User: A lone tryptophan sits on a helix at this site, in a nucleotidyltransferase domain-containing protein from an Archaeoglobi archaeon. How does a nanobody engage that surface?

The target sequence: MQENLSEVKKKAEVLKKELEAKGFRIASVYLYGSHARGNWLKTSDIDLIIISDDFEGLKFLRRLDVVNEIIWRKNLGNLEVLPLTASEVEKEESAVIRDAKKYWKRIL

The starting nanobody: QVQLVESGGGLVQAGGSLRLSCAASGFTFRNYVMYWYRQAPGKEREWVAAIGGILSITEYADSVKGRFTISRDNAKNTVYLQMNSLKPEDTAVYYCYVLVGGEYWGQGTQVTVSA

Backbone model:
Amino acid sequence: MQENLSEVKKKAEVLKKELEAKGFRIASVYLYGSHARGNWLKTSDIDLIIISDDFEGLKFLRRLDVVNEIIWRKNLGNLEVLPLTASEVEKEESAVIRDAKKYWKRIL
Amino acid sequence: QVQLVESGGGLVQAGGSLRLSCAASGFTFRNYVMYWYRQAPGKEREWVAAIGGILSITEYADSVKGRFTISRDNAKNTVYLQMNSLKPEDTAVYYCYVLVGGEYWGQGTQVTVSA
Repeated sequence: MQENLSEVKKKAEVLKKELEAKGFRIASVYLYGSHARGNWLKTSDIDLIIISDDFEGLKFLRRLDVVNEIIWRKNLGNLEVLPLTASEVEKEESAVIRDAKKYWKRIL
Repeated sequence: QVQLVESGGGLVQAGGSLRLSCAASGFTFRNYVMYWYRQAPGKEREWVAAIGGILSITEYADSVKGRFTISRDNAKNTVYLQMNSLKPEDTAVYYCYVLVGGEYWGQGTQVTVSA
């Protein structure tokens, strides 16, 4: 877990810097899913929640396009990202968000 | 190399149904938003529907909402467009699209809806 957490943090830092270069101020980054629970498989995706209020006014699928361009360009591989505002995380209107918060870990 | 191949187009009577498929390759399919666009004769290409790989969020143009359903099968690297209650104004070439570092379009599949 610790060796894999260090690799996860490095990837998250690259993504954060690239988003900041595009004008998104990043409030926090959380790890969730199998990597947060410690039952990670080698082939498992790394599941992240990235929180920025600068996502406000951008529909979710457009946020995915922005994030996934960076993942492609920086060769970040098996990274799956939920780009959310703080309000969206707090409201917990999605079962995926509610489940993620049960085990999530802040990594940035 | 990114490739998108549409299929399933054809001739159908108004009120009928068709299911389009788009086979994708050359990228990590499940991570990317997949889109359907269409272009009717003499008109600009227009967006129809989109589906994200995360949360299974879908978006639809108002003109197709309630009649069309976008879906995906990540195991098969395939996105689908189920088109129900078809109207003559749905006649168009339908295109699959993805943004992966750049814009990629399929060659399109013709859908013709007769009165």

Advisor: Its CDR1 meets acidic and polar residues, CDR2 covers a hydrophobic patch, and CDR3 reaches the tryptophan. All structures and outcomes here are a model's predictions, not laboratory measurements. Nanobody numbering simply runs along the chain, without an antibody scheme.

User: What does N31R+I57T do to the binder? In CDR1, N31 hydrogen-bonds through its backbone to target N68, and in CDR2, I57 lies against target F60 and L61.

Advisor: Computed binding goes up, and this variant becomes the template for further mutations. R31 keeps the backbone bond and adds a salt bridge to target D45, while T57 preserves the packing. The added charge pair may help, though this variant cannot separate the mutations.

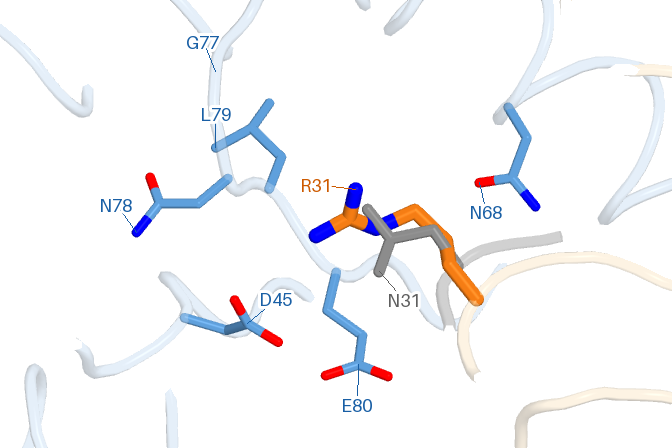
N31R near target D45 and N68, with the old side chain gray, the new one orange and target residues blue. Dashes in these pictures mark polar contacts in a single prediction; the description keeps to bonds found in a majority of the models.

User: And E59M+V100Y? E59 in CDR2 touches target K59 and L61 and pairs with R62, while V100 in CDR3 rests on target W72.

Advisor: The pair underperforms in silico. M59 retains the packing but loses the salt bridge, and Y100 finds no partner beyond W72. Losing an acid beside basic residues is one possible cost.

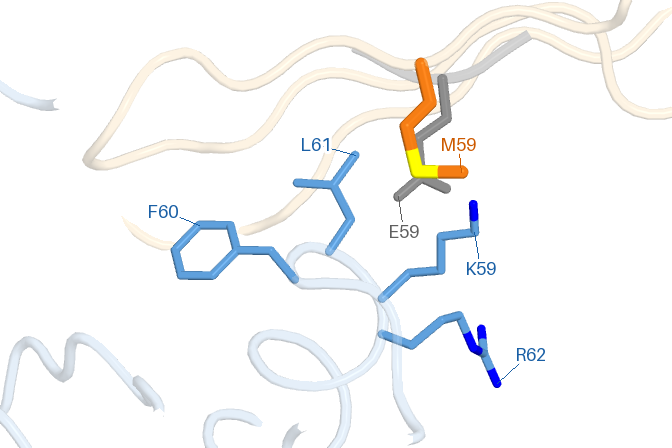
E59M beside target K59, L61 and R62.

User: What about Y35H+L55T? Y35 in CDR1 hydrogen-bonds to target R62 and D65, and L55 in CDR2 sits against target F60, L82 and V96.

Advisor: It is predicted to bind worse. H35 keeps only the D65 hydrogen bond, and T55 has no stable contact. The smaller side chains probably reach less well, and threonine is a poor match for a hydrophobic patch.

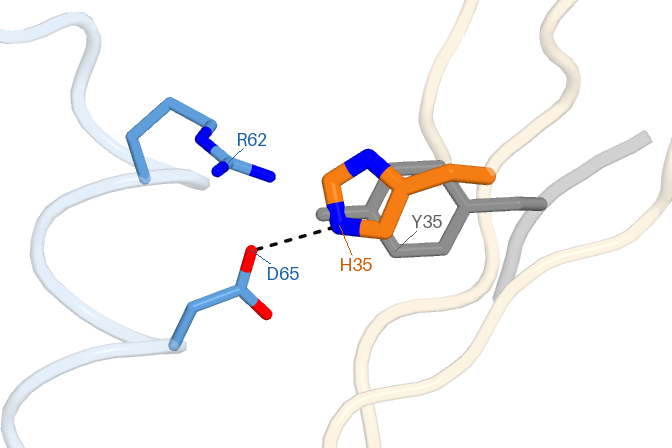
Y35H with target R62 and D65.

User: The binder's Y32, in CDR1, leans on target N68. How does Y32R fare?

Advisor: It outperforms the template in silico and replaces it. R32 still packs there, hydrogen-bonds to the N68 backbone and forms a salt bridge with target E69. Binder L99 and G101 also engage E69, so arginine seems to both complement the acid and settle CDR3.

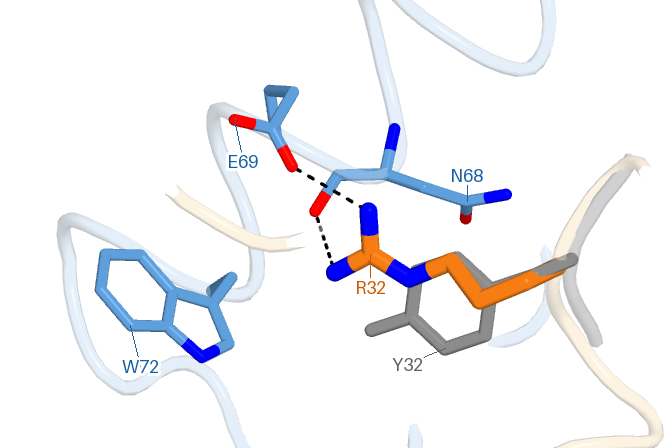
Y32R with target N68, E69 and W72.

User: What happens with I54P+L55F in CDR2? I54 touches target E80 and L82, and L55 touches F60, L82 and V96.

Advisor: This variant is more likely to bind, by the model, and is the new template. P54 keeps both contacts and F55 covers L82 and V96, although binder E59 loses its salt bridge. Proline may stiffen the loop, or the ring may fit the patch better; neither is tested alone.

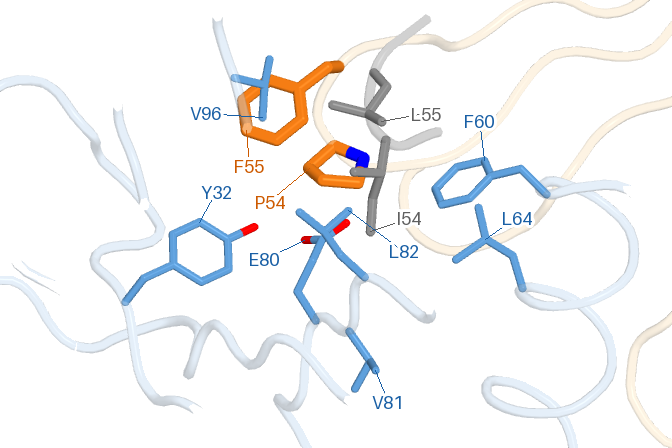
I54P+L55F near target E80, L82 and V96.

User: A50, in CDR2, only grazes target L61. What does A50L give?

Advisor: Computed binding goes down sharply, and the model cannot place the nanobody reliably. There may be too little room for leucine.

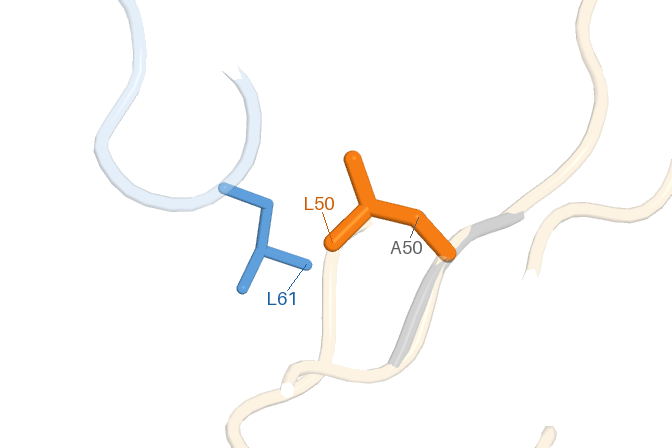
A50L overlaid on the template's pose, beside target L61.

User: What about reverting with R31N? R31 now pairs with target D45 and contacts N68, N78 and the L79 backbone.

Advisor: The reversion is predicted to bind worse. Only the backbone bond to N68 survives. This single mutation supports a contribution from arginine itself, probably through charge and reach.

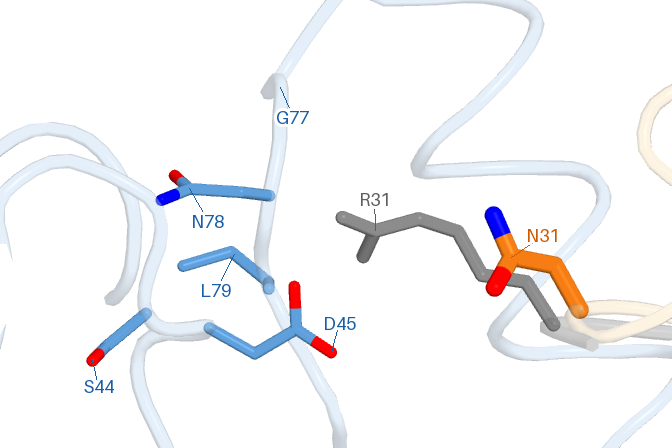
R31N near target D45, N78 and L79.

User: And R31D+E59Y? R31 has those same partners, while E59 packs against target K59 and L61 and bonds to the F60 and L61 backbone.

Advisor: It is far less likely to bind, by the model, with no dependable pose. Aspartate could repel target D45, and tyrosine could disrupt the backbone bonds.

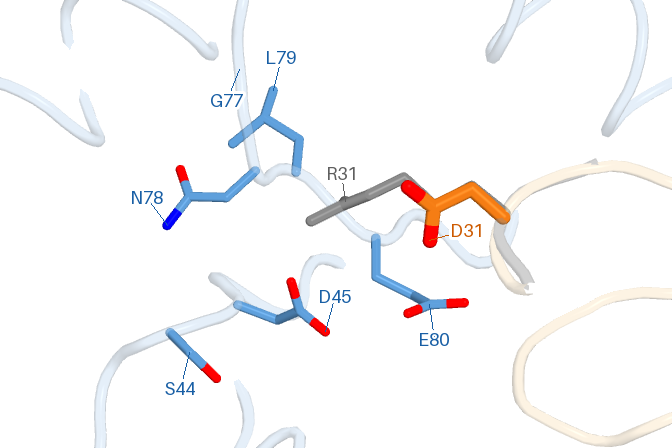
R31D overlaid on the template's pose, near target D45 and E80.

User: How does V33A+E59G do? V33 in CDR1 touches target L61 and L64, and E59 holds the stretch from target K59 to L61.

Advisor: It underperforms badly in silico, and its placement is uncertain. Both mutations trim side chains around target L61, which may leave that leucine poorly covered.

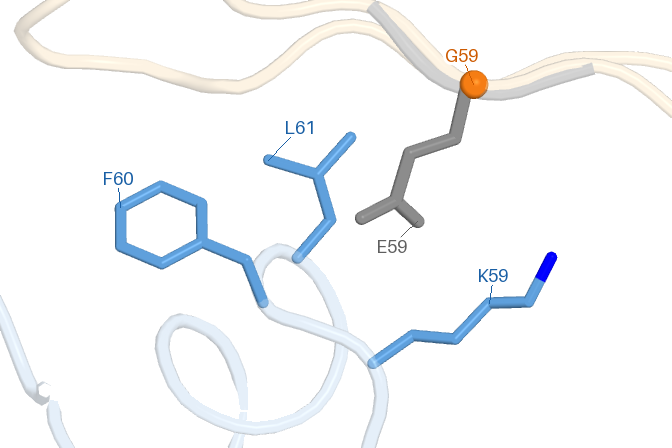
E59G overlaid on the template's pose, with target K59, F60 and L61.

User: In CDR3, G101 makes a backbone hydrogen bond to target E69. What about G101I?

Advisor: Computed binding goes down steeply, leaving no trustworthy pose. The close approach to the helix may depend on glycine's small size or flexibility.

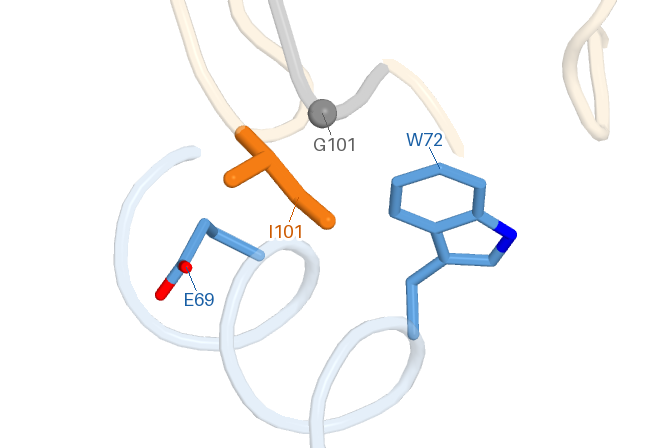
G101I near target E69 and W72.

User: R32 engages target N68 and E69. What follows from R32G?

Advisor: The variant is predicted to bind much worse. G32 makes no lasting contact, and binder L99 also loses E69. That fits the idea that arginine supports its CDR3 neighbours.

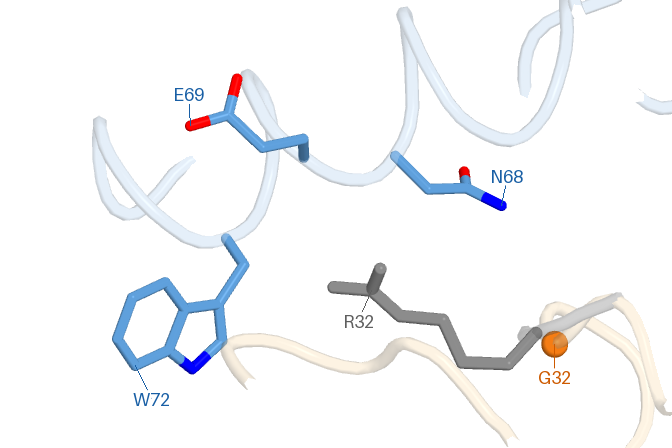
R32G with target N68, E69 and W72.

User: And F55I+G101D, where F55 covers target L82 and V96 and G101 bonds to E69?

Advisor: By the model, it is much less likely to bind. I55 keeps only V96, D101 just brushes target W72, and binder R32 and L99 both lose E69. Repulsion between the acids could add to the thinner packing.

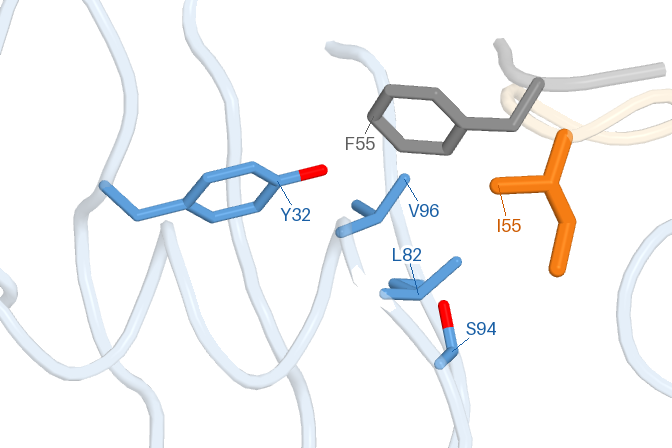
F55I near target L82 and V96.

User: What about R31G+Y35G? R31 reaches target D45, N68, N78 and L79, and Y35 bonds to R62 and D65.

Advisor: It underperforms heavily in silico, with no convincing pose. Two polar anchors disappear together, so their shares of the loss are unknown.

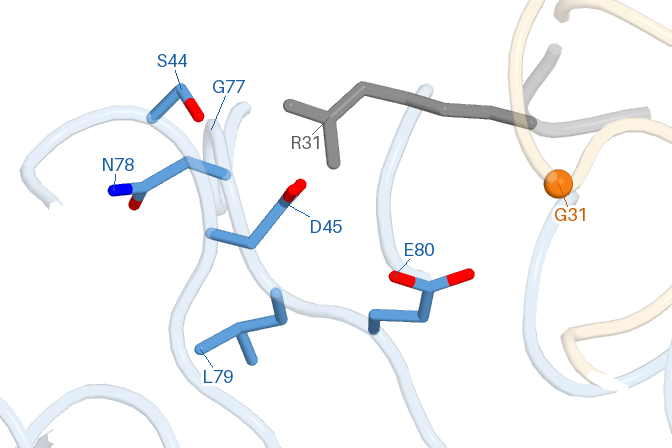
R31G near target D45, N78 and L79.

User: L99 in CDR3 lies against target D65 and E69. How does L99A fare?

Advisor: Computed binding goes down a long way, and the docking becomes unreliable. Alanine is probably too short to cover the helix; even acidic residues offer carbon atoms to pack against.

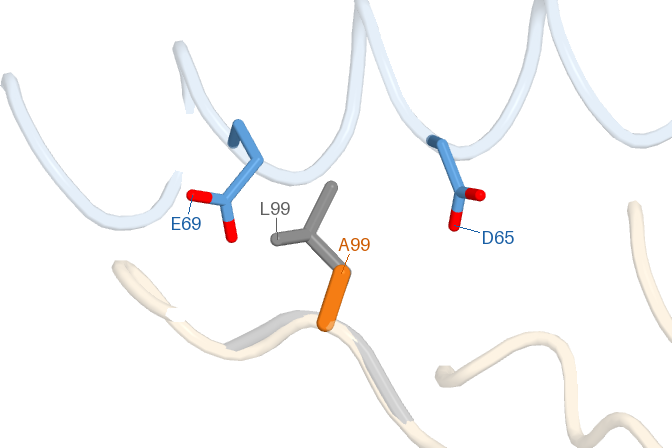
L99A overlaid on the template's pose, with target D65 and E69.

User: What does G52I+T57I do in CDR2? G52 skims target L61 and L64, and T57 contacts F60 and L61.

Advisor: It is predicted to bind far worse, without a settled pose. The starting design accommodates I57, so crowding at 52 is the likelier cause, though that is not isolated.

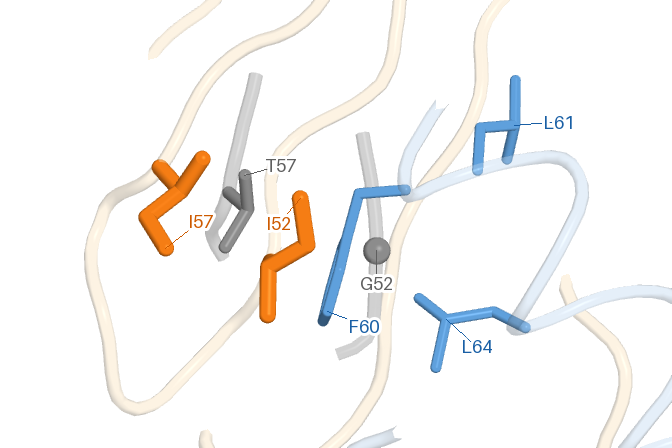
G52I+T57I near target F60, L61 and L64.

User: And G52D alone, at that same light contact with target L61 and L64?

Advisor: This variant underperforms in silico. D52 packs against both leucines and binder F55 gains contacts, while P54 loses target L82. Extra contacts may not repay the cost of placing a charge against hydrophobic residues or replacing glycine.

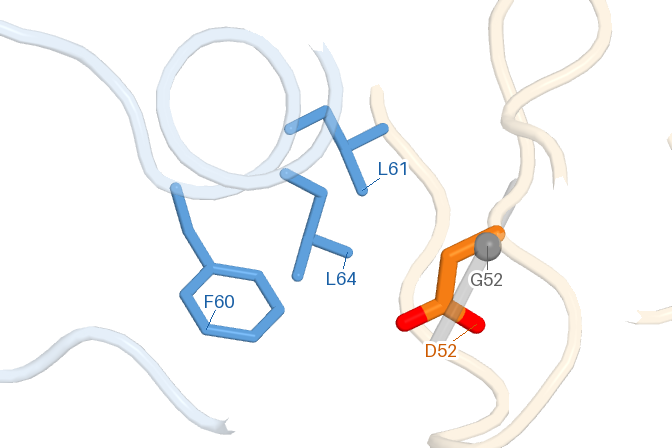
G52D with target F60, L61 and L64.

User: How about R31K+V100T? R31 pairs with target D45 and touches N68, N78 and L79, while V100 now only brushes E69 and W72.

Advisor: Computed binding is about unchanged, so the template stays. K31 forms salt bridges with target D45 and E80 and bonds to N68 and the G77 backbone, while T100 grazes E69. Either long, positive side chain appears to suit 31.

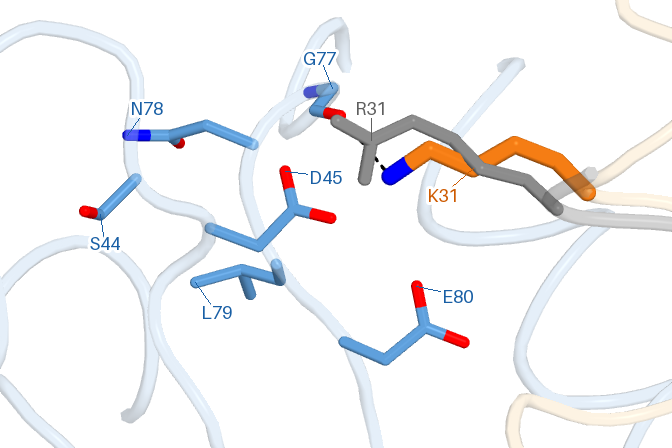
R31K near target D45, G77 and E80.

User: What happens with Y35W+G101F? Y35 bonds to target R62 and D65, and G101 to E69.

Advisor: The model finds it far less likely to bind and offers no firm pose. Tryptophan lacks tyrosine's hydroxyl, and phenylalanine adds bulk where isoleucine is already poorly tolerated. Either could be responsible.

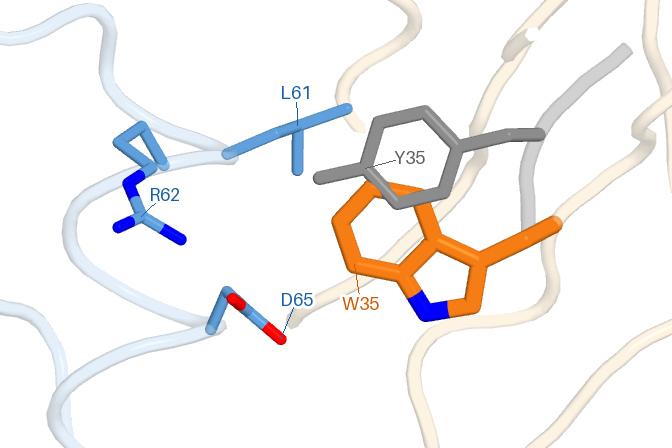
Y35W with target L61, R62 and D65.

User: And R30I+E59K? R30 in CDR1 pairs with target D45, and E59 sits against target K59 and L61, bonding to the backbone there.

Advisor: It is predicted to bind much worse, and no reliable pose emerges. Isoleucine cannot form the salt bridge, and lysine brings positive charge toward target K59 and R62, so both may contribute.

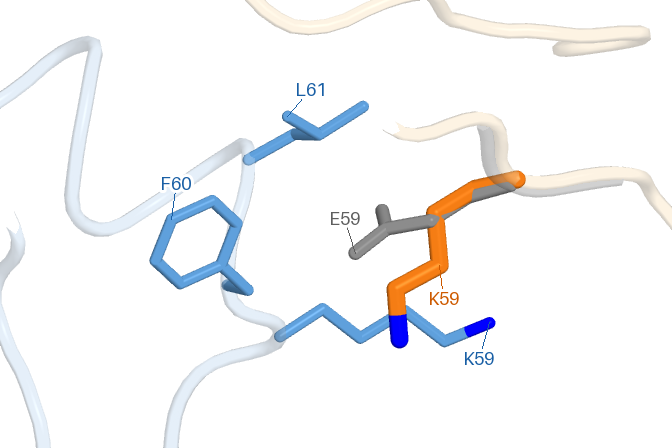
E59K overlaid on the template's pose, with target K59, F60 and L61.

User: Which design comes out best overall?

Advisor: The template carrying N31R+Y32R+I54P+L55F+I57T. It is predicted to bind far better than the start, with a confidently modelled interface.

Its sequence: QVQLVESGGGLVQAGGSLRLSCAASGFTFRRRVMYWYRQAPGKEREWVAAIGGPFSTTEYADSVKGRFTISRDNAKNTVYLQMNSLKPEDTAVYYCYVLVGGEYWGQGTQVTVSA

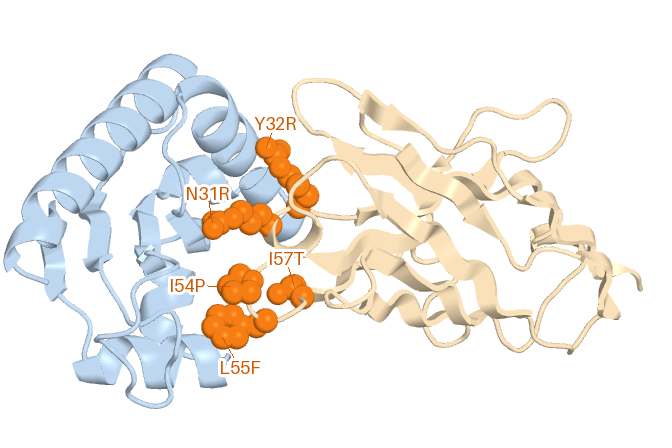
The final complex, with the target pale blue, the binder pale orange and side chains that differ from the start as orange spheres.

User: So what does this target want from a binder?

Advisor: The predictions favor long, positive side chains at binder positions 30 to 32, facing target D45 and E69, with arginine or lysine at 31. Along the target helix they favor V33 against L61 and L64, Y35 bonding to R62 and D65, and L99 covering D65 and E69. In CDR2, they favor P54 with F55 over target L82 and V96, and T57 and E59 beside F60 and L61. Evidence for 30, 33, 35, 54, 55, 57 and 59 comes only from paired mutations. Target W72, though conspicuous, carries little of the final interface.

The predictions argue against enlarging binder A50, G52 or G101, shortening R32 or L99, and placing like charges opposite each other.